# Substitutions in a nanobody against UPF0342 protein EDD71_105161

The target is UPF0342 protein EDD71_105161 from Clostridiaceae. Its site is mostly helical and mixes nonpolar, polar and charged side chains.

Target sequence: MSVYDKAHELARALKVAPEVVEYKRALDKIKANEKNKKMVDDFRNKQIEMYKLKMEGKEPSKEQMDAINNLMGIISLNSDIREFLGAEMRFSRLWEDIMKILGDAVDIDLDFGQNK

Starting nanobody: QVQLQESGGGLVQPGGSLRLSCAASGFTFSDYAMGWFRQAPGKEREFVAASIAEIGLINYADSVKGRFTISTDNAKNTVYLQMNSLNSGDTAVYYCAAGHPRGLYILLAEFYDYWGQGTQVTVSS

Predicted starting complex, target first:
């Protein structure tokens, strides 16, 4: 049984996994509504900004913190965006778990999750 | 192992105040997002407040803004929820929760891996 045979089996399982199917559906629903799509894009940009600050050992400014909190307040009232964020988080957990399984099995100085 | 223990619930009159505490063990706050959720009888668990102490992020549900304040004591690994101007709509079991920071998903109960037992808050008449 080749590694490639098992990889294709995993790919087929992923294709029908609830986490993947639900994430794709929620994403399509977000893309169909321009206001929601813009809010999700803004949320992602704020996540990237927060990550960059953490990497630099910096704290967010009051202005940055206020903007994030305001956006999160608006998002909390939008069920479609909350559904999307939940689906994304469930998919991300699945993906991280799979990457950990593969990384543990290979046991080399390489983080498969970092390749993205 | 992460463990969370709430205290400070009780019976209070409308307009009154309570302070809830959640003592955490097995981690430091800089490694986790801390949240407060509540569940009234016959309702789903709802977000109340959350913080990511590492970056100073604090967020509140609209229904509690201006009345509730989340704060931390890093030396005691304890998070607090100061609840002022309480009304009957605040009657619920309040839960403390902790999750590893994964971006800004702190509004979602599914984000949180560890939960306390809950403490009852009852706002009478």
């Amino acid at each position: 049984m080749s590694v490639y045979d098992k990889a294709h089996e995993l790919a087929r399982a992923l294709k029908v996994a609830p986490e993947v199917v639900e994430y794709k559906r929620a994403l399509d629903k977000i893309k169909a509504n321009e206001k929601n799509k813009k809010m999700v894009d803004d949320f992602r940009n704020k996540q990237i900004e927060m990550y960059k600050l953490k990497m630099e050992g910096k704290e967010p400014s009051k202005e940055q913190m206020d903007a994030i909190n305001n956006l999160m307040g608006i998002i909390s009232l939008n069920s479609d965006i909350r559904e999307f964020l939940g689906a994304e988080m469930r998919f991300s957990r699945l993906w991280e778990d799979i990457m950990k399984i593969l990384g543990d099995a290979v046991d080399i100085d390489l983080d498969f999750g970092q390749n993205k | 192992q992460v463990q969370l223990q709430e205290s400070g619930g009780g019976l209070v009159q409308p307009g009154g105040s309570l302070r809830l505490s959640c003592a955490a063990s097995g981690f430091t706050f800089s490694d986790y997002a801390m949240g407060w959720f509540r569940q009234a009888p016959g309702k789903e668990r709802e977000f109340v407040a959350a913080s990511i102490a590492e970056i100073g992020l604090i967020n509140y549900a609209d229904s509690v803004k201006g009345r509730f304040t989340i704060s931390t004591d890093n030396a005691k690994n304890t998070v607090y929820l100061q609840m002022n101007s309480l009304n009957s709509g605040d009657t619920a079991v309040y839960y403390c929760a902790a999750g590893h920071p994964r971006g800004l998903y702190i509004l979602l109960a599914e984000f949180y891996d560890y939960w306390g037992q809950g403490t009852q808050v009852t706002v009478s008449s």

All structures and outcomes here are a structural model's predictions, plausible but unverified by experiment. Numbering is sequential along each chain, and every substitution is in the binder. The starting design has no reliable placement on the target.

## H100R+G103T

Problem: Does H100R+G103T, in CDR3, tend to improve or spoil binding?

Solution: It is predicted to improve it. The binder gains a defined pose: R100 forms a salt bridge with target E96, while T103 hydrogen-bonds to target Q47 and rests against M89. Either substitution could be responsible. This mutant becomes the running best.

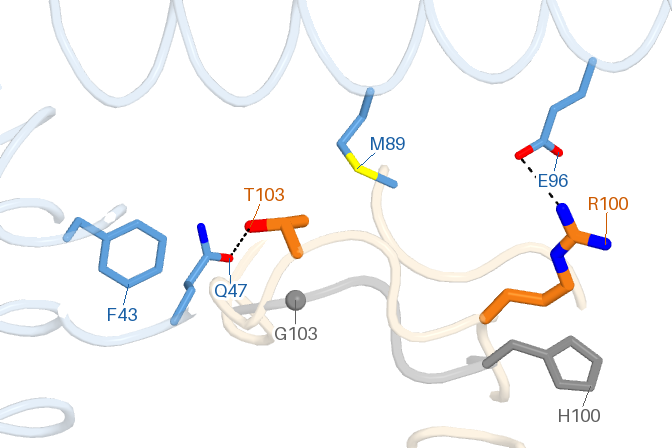
H100R+G103T near target Q47, M89 and E96, with old side chains gray, new ones orange and target residues blue. Only one of the repeated predictions is pictured each time, with dashes for its possible hydrogen bonds; some don't hold up in repeat predictions, and the text doesn't count them.

## I55M+L104S

Problem: Comment on whether I55M+L104S favours or disfavours binding.

Solution: It strongly disfavours predicted binding, leaving no reliable pose. In the running best, I55 in CDR2 touches target K54, and L104 in CDR3 meets target Q47, M50 and I68. Small, polar serine probably covers that patch poorly.

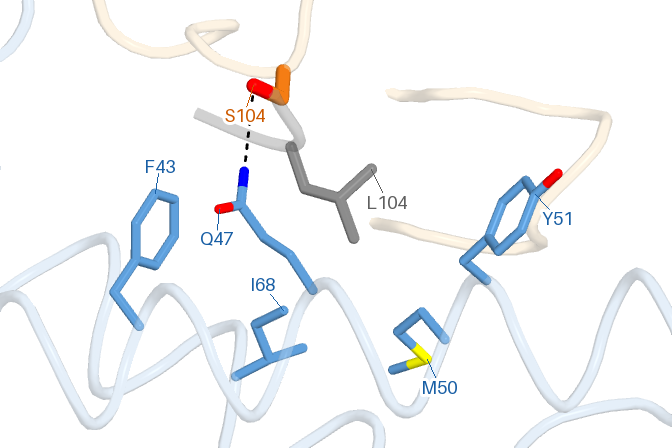
L104S near target Q47, M50 and I68.

## L108M+D113G

Problem: Is complex formation favoured or disfavoured by L108M+D113G, in CDR3?

Solution: Disfavoured, in the model, and the pose becomes uncertain. Beforehand, L108 touches target L85 and D113 pairs with target R93. Glycine cannot form that salt bridge, which may contribute.

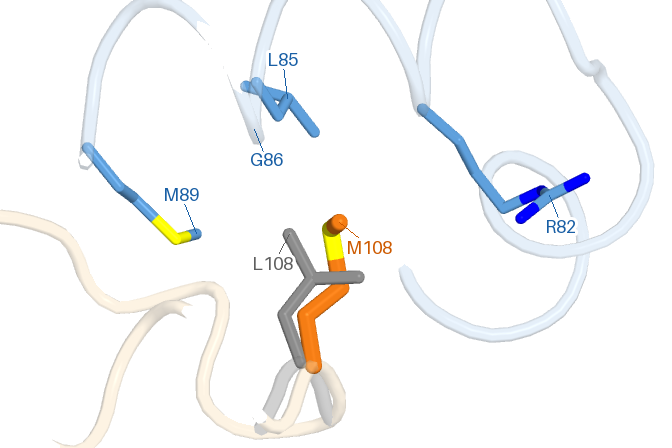
L108M near target R82 and L85.

## L108G+Y112T

Problem: State how L108G+Y112T alters the interaction.

Solution: The predicted interaction is greatly diminished, with no dependable pose. The original CDR3 contacts, L108 against target L85 and Y112 grazing target R93, seem too modest to explain so large a loss.

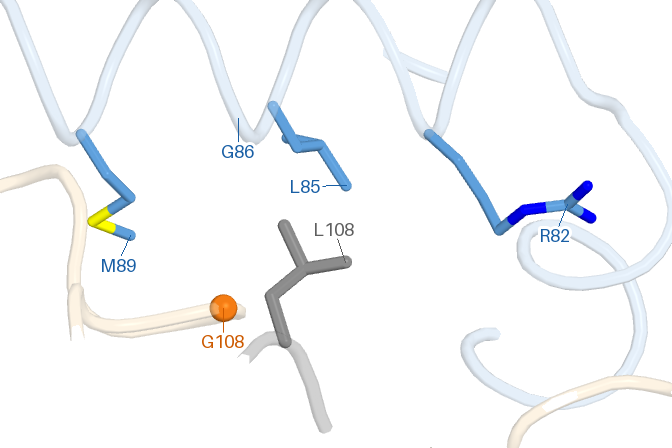
L108G near target L85 and M89.

## P101Y+Y112W

Problem: Would you expect P101Y+Y112W to improve or spoil binding?

Solution: It is predicted to spoil it badly, and the binder cannot be confidently placed. P101 originally hydrogen-bonds through its backbone to target Y51, while Y112 only brushes the target. Losing proline's rigidity or adding bulky rings may distort CDR3.

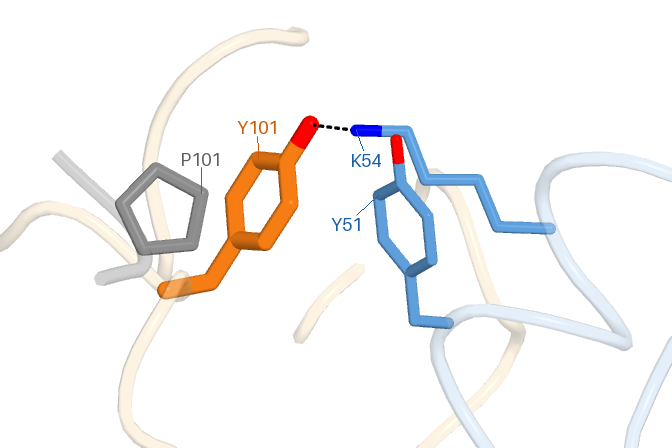
P101Y near target Y51 and K54.

## E54R+R102Q

Problem: Does E54R+R102Q favour or disfavour binding?

Solution: It strongly disfavours modelled binding, and no clear pose emerges. The running best has salt bridges from E54 in CDR2 to target K54 and from R102 in CDR3 to target E96. Reversing one charge and removing the other plausibly breaks both.

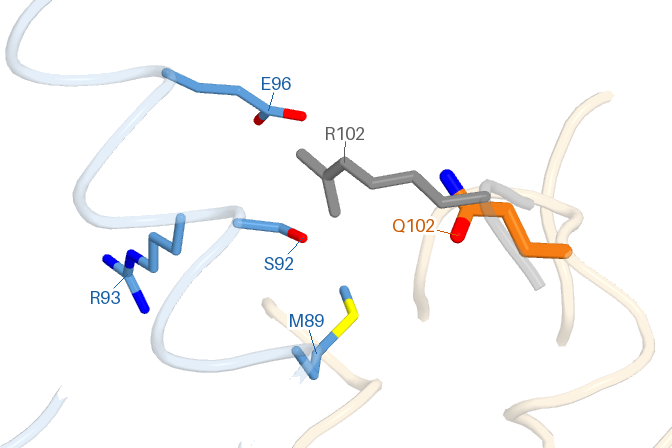
R102Q near target R93 and E96.

## N59I+L107I

Problem: Is complex formation favoured or disfavoured by N59I+L107I?

Solution: Favoured, the model predicts. Position 59 in CDR2 trades a hydrogen bond with target N69 for packing against target I68 and M72, nonpolar neighbours that probably suit isoleucine. Position 107 in CDR3 keeps touching target M72, and the backbone of binder Y60 now bonds to target N69. Both substitutions are carried forward.

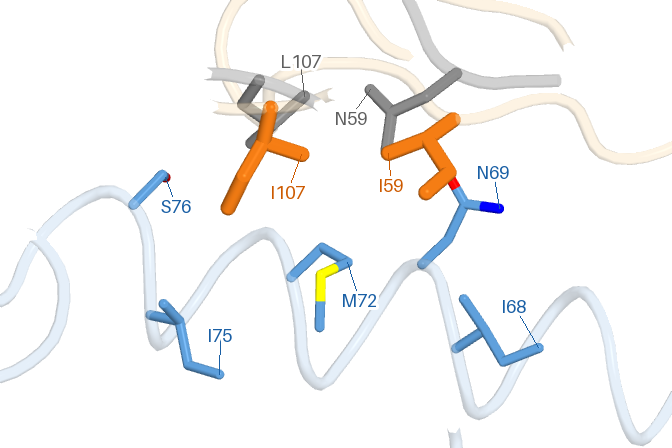
N59I+L107I near target I68, N69 and M72.

## I107K+E110W

Problem: State how I107K+E110W alters the interaction.

Solution: The computed interaction is greatly diminished, with no trustworthy pose. Lysine puts a charge where I107 meets the target's nonpolar M72, and tryptophan removes the salt bridge from E110 in CDR3 to target R90. Either could be costly.

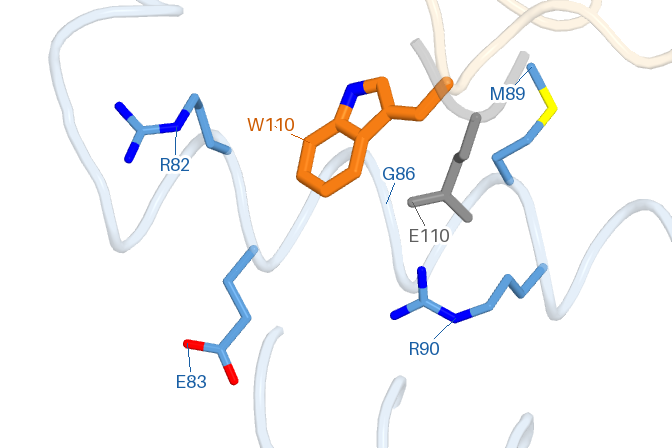
E110W near target M89 and R90.

## R102H+T103G

Problem: Does R102H+T103G tend to improve or spoil binding?

Solution: It improves predicted binding. Position 102 exchanges its salt bridge with target E96 for a hydrogen bond to target S92, perhaps easing repulsion near target R93. Restoring G103 gives up threonine's hydrogen bond to target Q47, but the backbone of binder L104 gains one there. This mutant becomes the running best.

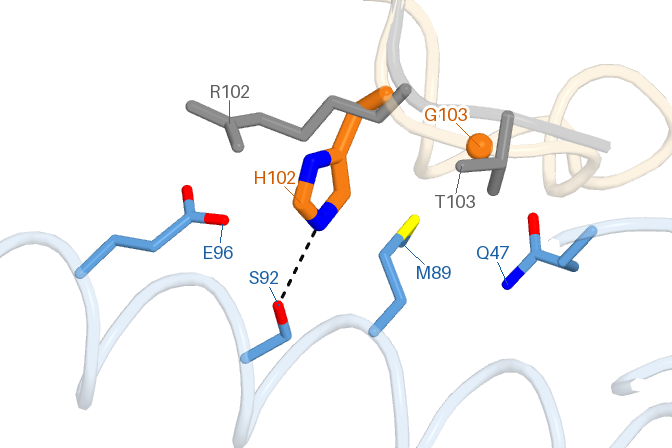
R102H+T103G near target Q47, S92 and E96.

## I55Y+D113F

Problem: Comment on whether I55Y+D113F favours or disfavours binding.

Solution: It strongly disfavours predicted binding. Y55 reaches target M50 as well as K54, while F113 loses aspartate's faint contact with target R93. Binder L104 also loses its bond to target Q47, so the larger rings may be displacing CDR3.

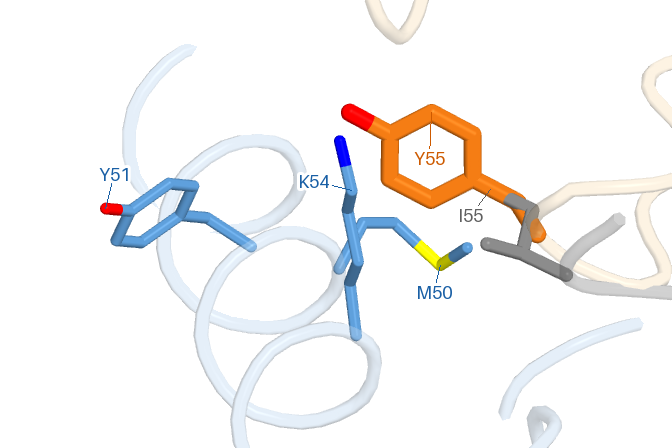
I55Y near target M50, Y51 and K54.

## Y105R+D113N

Problem: Is complex formation favoured or disfavoured by Y105R+D113N?

Solution: Strongly disfavoured, in the model. Y105 in CDR3 lies against target F43, L85, E88 and M89. Arginine gains a salt bridge with target E88 but abandons F43 and L85, suggesting that charge cannot replace the ring's packing. N113, like aspartate, only grazes target R93.

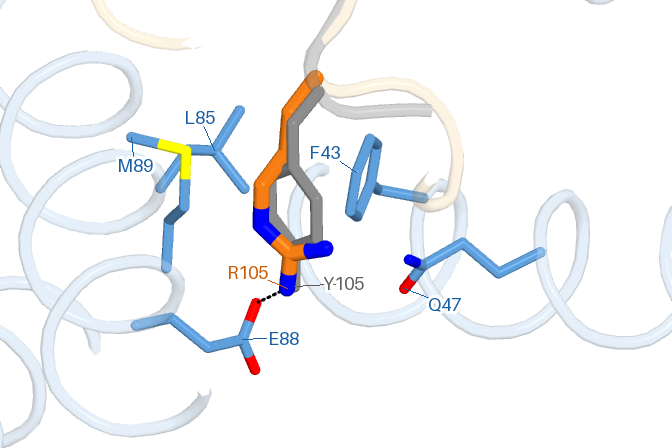
Y105R near target F43, L85, E88 and M89.

## I59N+H102R

Problem: State how I59N+H102R alters the interaction.

Solution: The predicted interaction is greatly diminished. These reversions restore polar contacts with target N69 and E96. However, position 59 leaves target I68, binder Y60 and K65 lose their bonds to target N69, and R102 sits near the target's like-charged R93. Those costs apparently dominate.

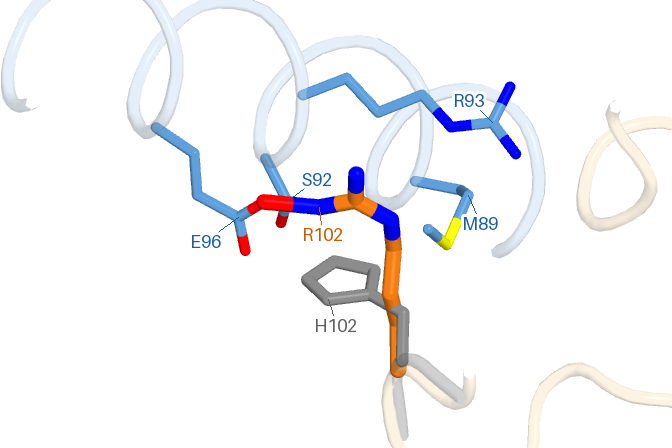
H102R near target S92, R93 and E96.

## Y105F+L108I

Problem: Would you expect Y105F+L108I to improve or spoil binding?

Solution: It is predicted to spoil it. F105 keeps the ring's packing but lacks the hydroxyl that bonds to target E88, while I108 touches target R82 as well as L85. The missing hydroxyl may matter, though this pair does not isolate it.

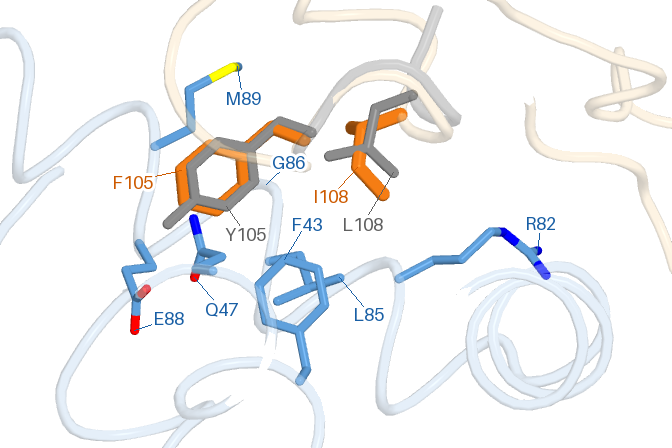
Y105F+L108I near target F43, R82, L85 and E88.

## L104I+L108D

Problem: Does L104I+L108D favour or disfavour binding?

Solution: It favours modelled binding. I104 keeps target F43 and Q47 and exchanges K46 for M50, plausibly a better nonpolar match. D108 leaves target L85 and only brushes R82. Elsewhere, binder E54 gains a salt bridge with target K54, while binder Y105 loses its bond to target E88, which therefore seems dispensable. Both substitutions join the running best.

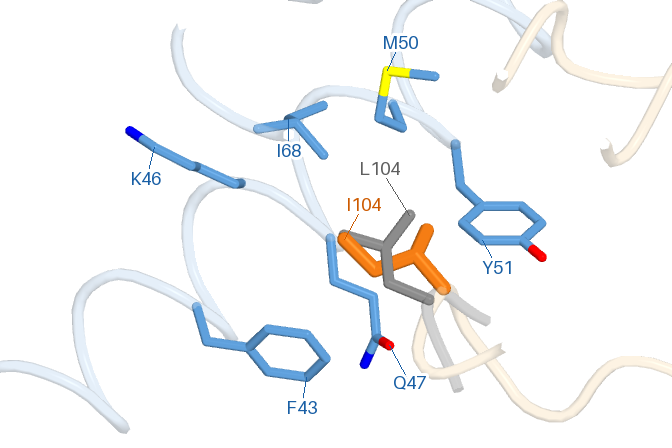
L104I near target F43, Q47 and M50.

## I58T+F111I

Problem: Is complex formation favoured or disfavoured by I58T+F111I?

Solution: Neither; predicted formation is about the same. Position 58 in CDR2 bonds to target N69 through its backbone, which threonine preserves. F111 in CDR3 covers target G86, M89, R90 and R93; isoleucine keeps the M89 contact and makes a backbone bond to R93, perhaps compensating. The running best stands.

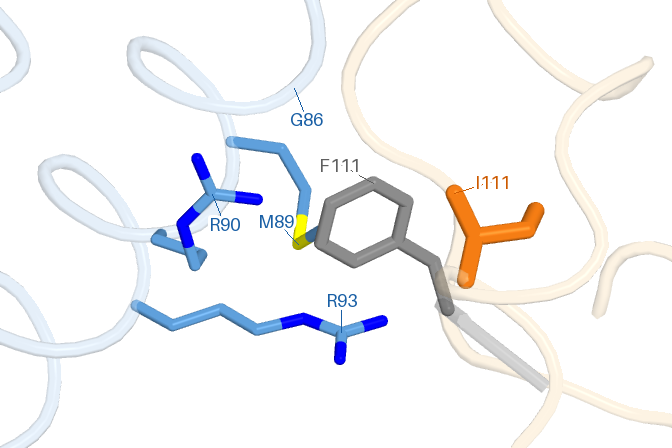
F111I near target G86, M89, R90 and R93.

## A53P+F111I

Problem: State how A53P+F111I alters the interaction.

Solution: It leaves the computed interaction essentially unaltered. Neither alanine nor proline at CDR2 position 53 steadily touches the target, and I111 again meets target M89 and R93. Neither substitution is kept.

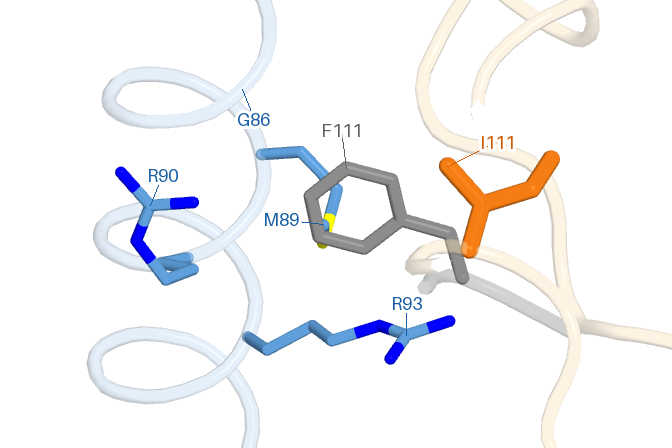
F111I near target M89 and R93.

## G56L+I107S

Problem: Does G56L+I107S tend to improve or spoil binding?

Solution: It is predicted to spoil it badly. L56 in CDR2 presses against target loop residues E59 and P60, which glycine only skims, while S107 loses isoleucine's contacts with target M72 and S76. Crowding, lost packing or both may be responsible.

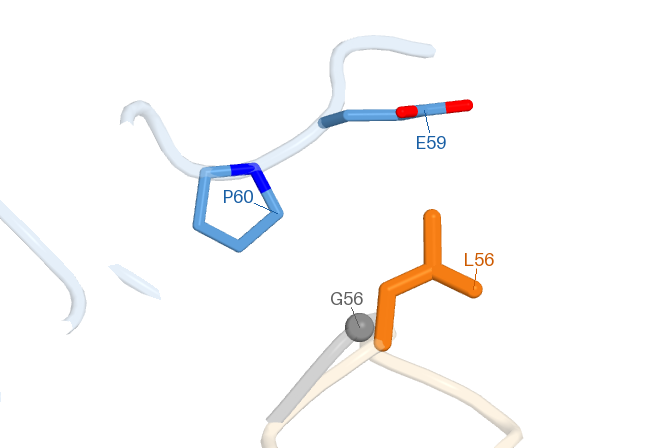
G56L near target E59 and P60.

## G103F+I107Y

Problem: Comment on whether G103F+I107Y favours or disfavours binding.

Solution: It strongly disfavours predicted binding, leaving the pose unresolved. In the running best, the G103 backbone bonds to target Y51, and I107 fits against target M72 and S76. There may be too little room for aromatic rings.

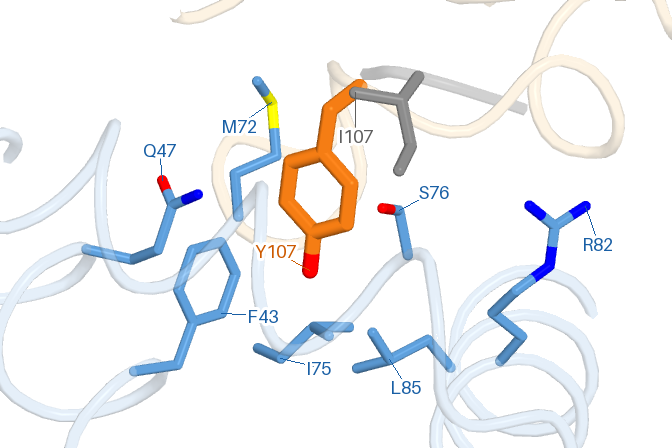
I107Y near target M72, I75 and S76.

## What the target wants from a binder

The best design overall is N59I+H100R+R102H+L104I+L107I+L108D, predicted to bind far better than the start, with a confidently modelled interface.

Final sequence: QVQLQESGGGLVQPGGSLRLSCAASGFTFSDYAMGWFRQAPGKEREFVAASIAEIGLIIYADSVKGRFTISTDNAKNTVYLQMNSLNSGDTAVYYCAAGRPHGIYIIDAEFYDYWGQGTQVTVSS

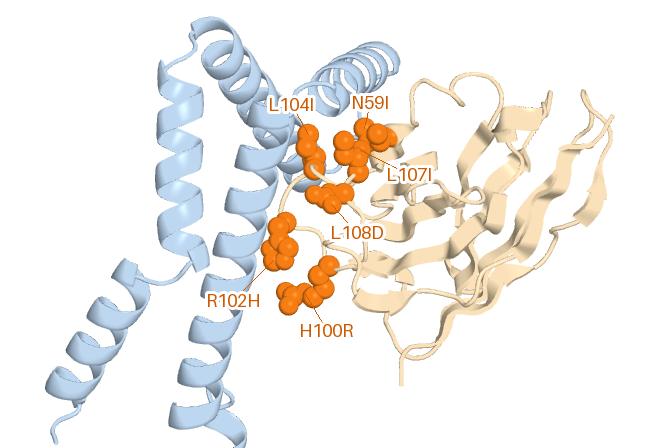
The final complex, with the target pale blue, the binder pale orange and side chains that differ from the start as orange spheres.

The predictions favour medium-sized nonpolar side chains at the core: binder I55, L57 and I104 around target M50, and binder I59 and I107 on target M72. They also favour an aromatic ring, binder Y105, against target F43, L85 and M89.

Around this core, they favour complementary charges, with binder E54, R100, E110 and D113 pairing with target K54, E96, R90 and R93, respectively. Histidine appears preferable to arginine at binder position 102, beside target R93. Backbone hydrogen bonds to target Q47, Y51 and N69 complete the interface, while binder positions 53, 58 and 111 tolerate the substitutions tried.

The predictions argue against serine at binder positions 104 or 107, positive charge at 54, 105 or 107, and much greater bulk at 55, 56, 101, 103, 107 or 110. Because the substitutions come in pairs, each single-position preference remains an inference.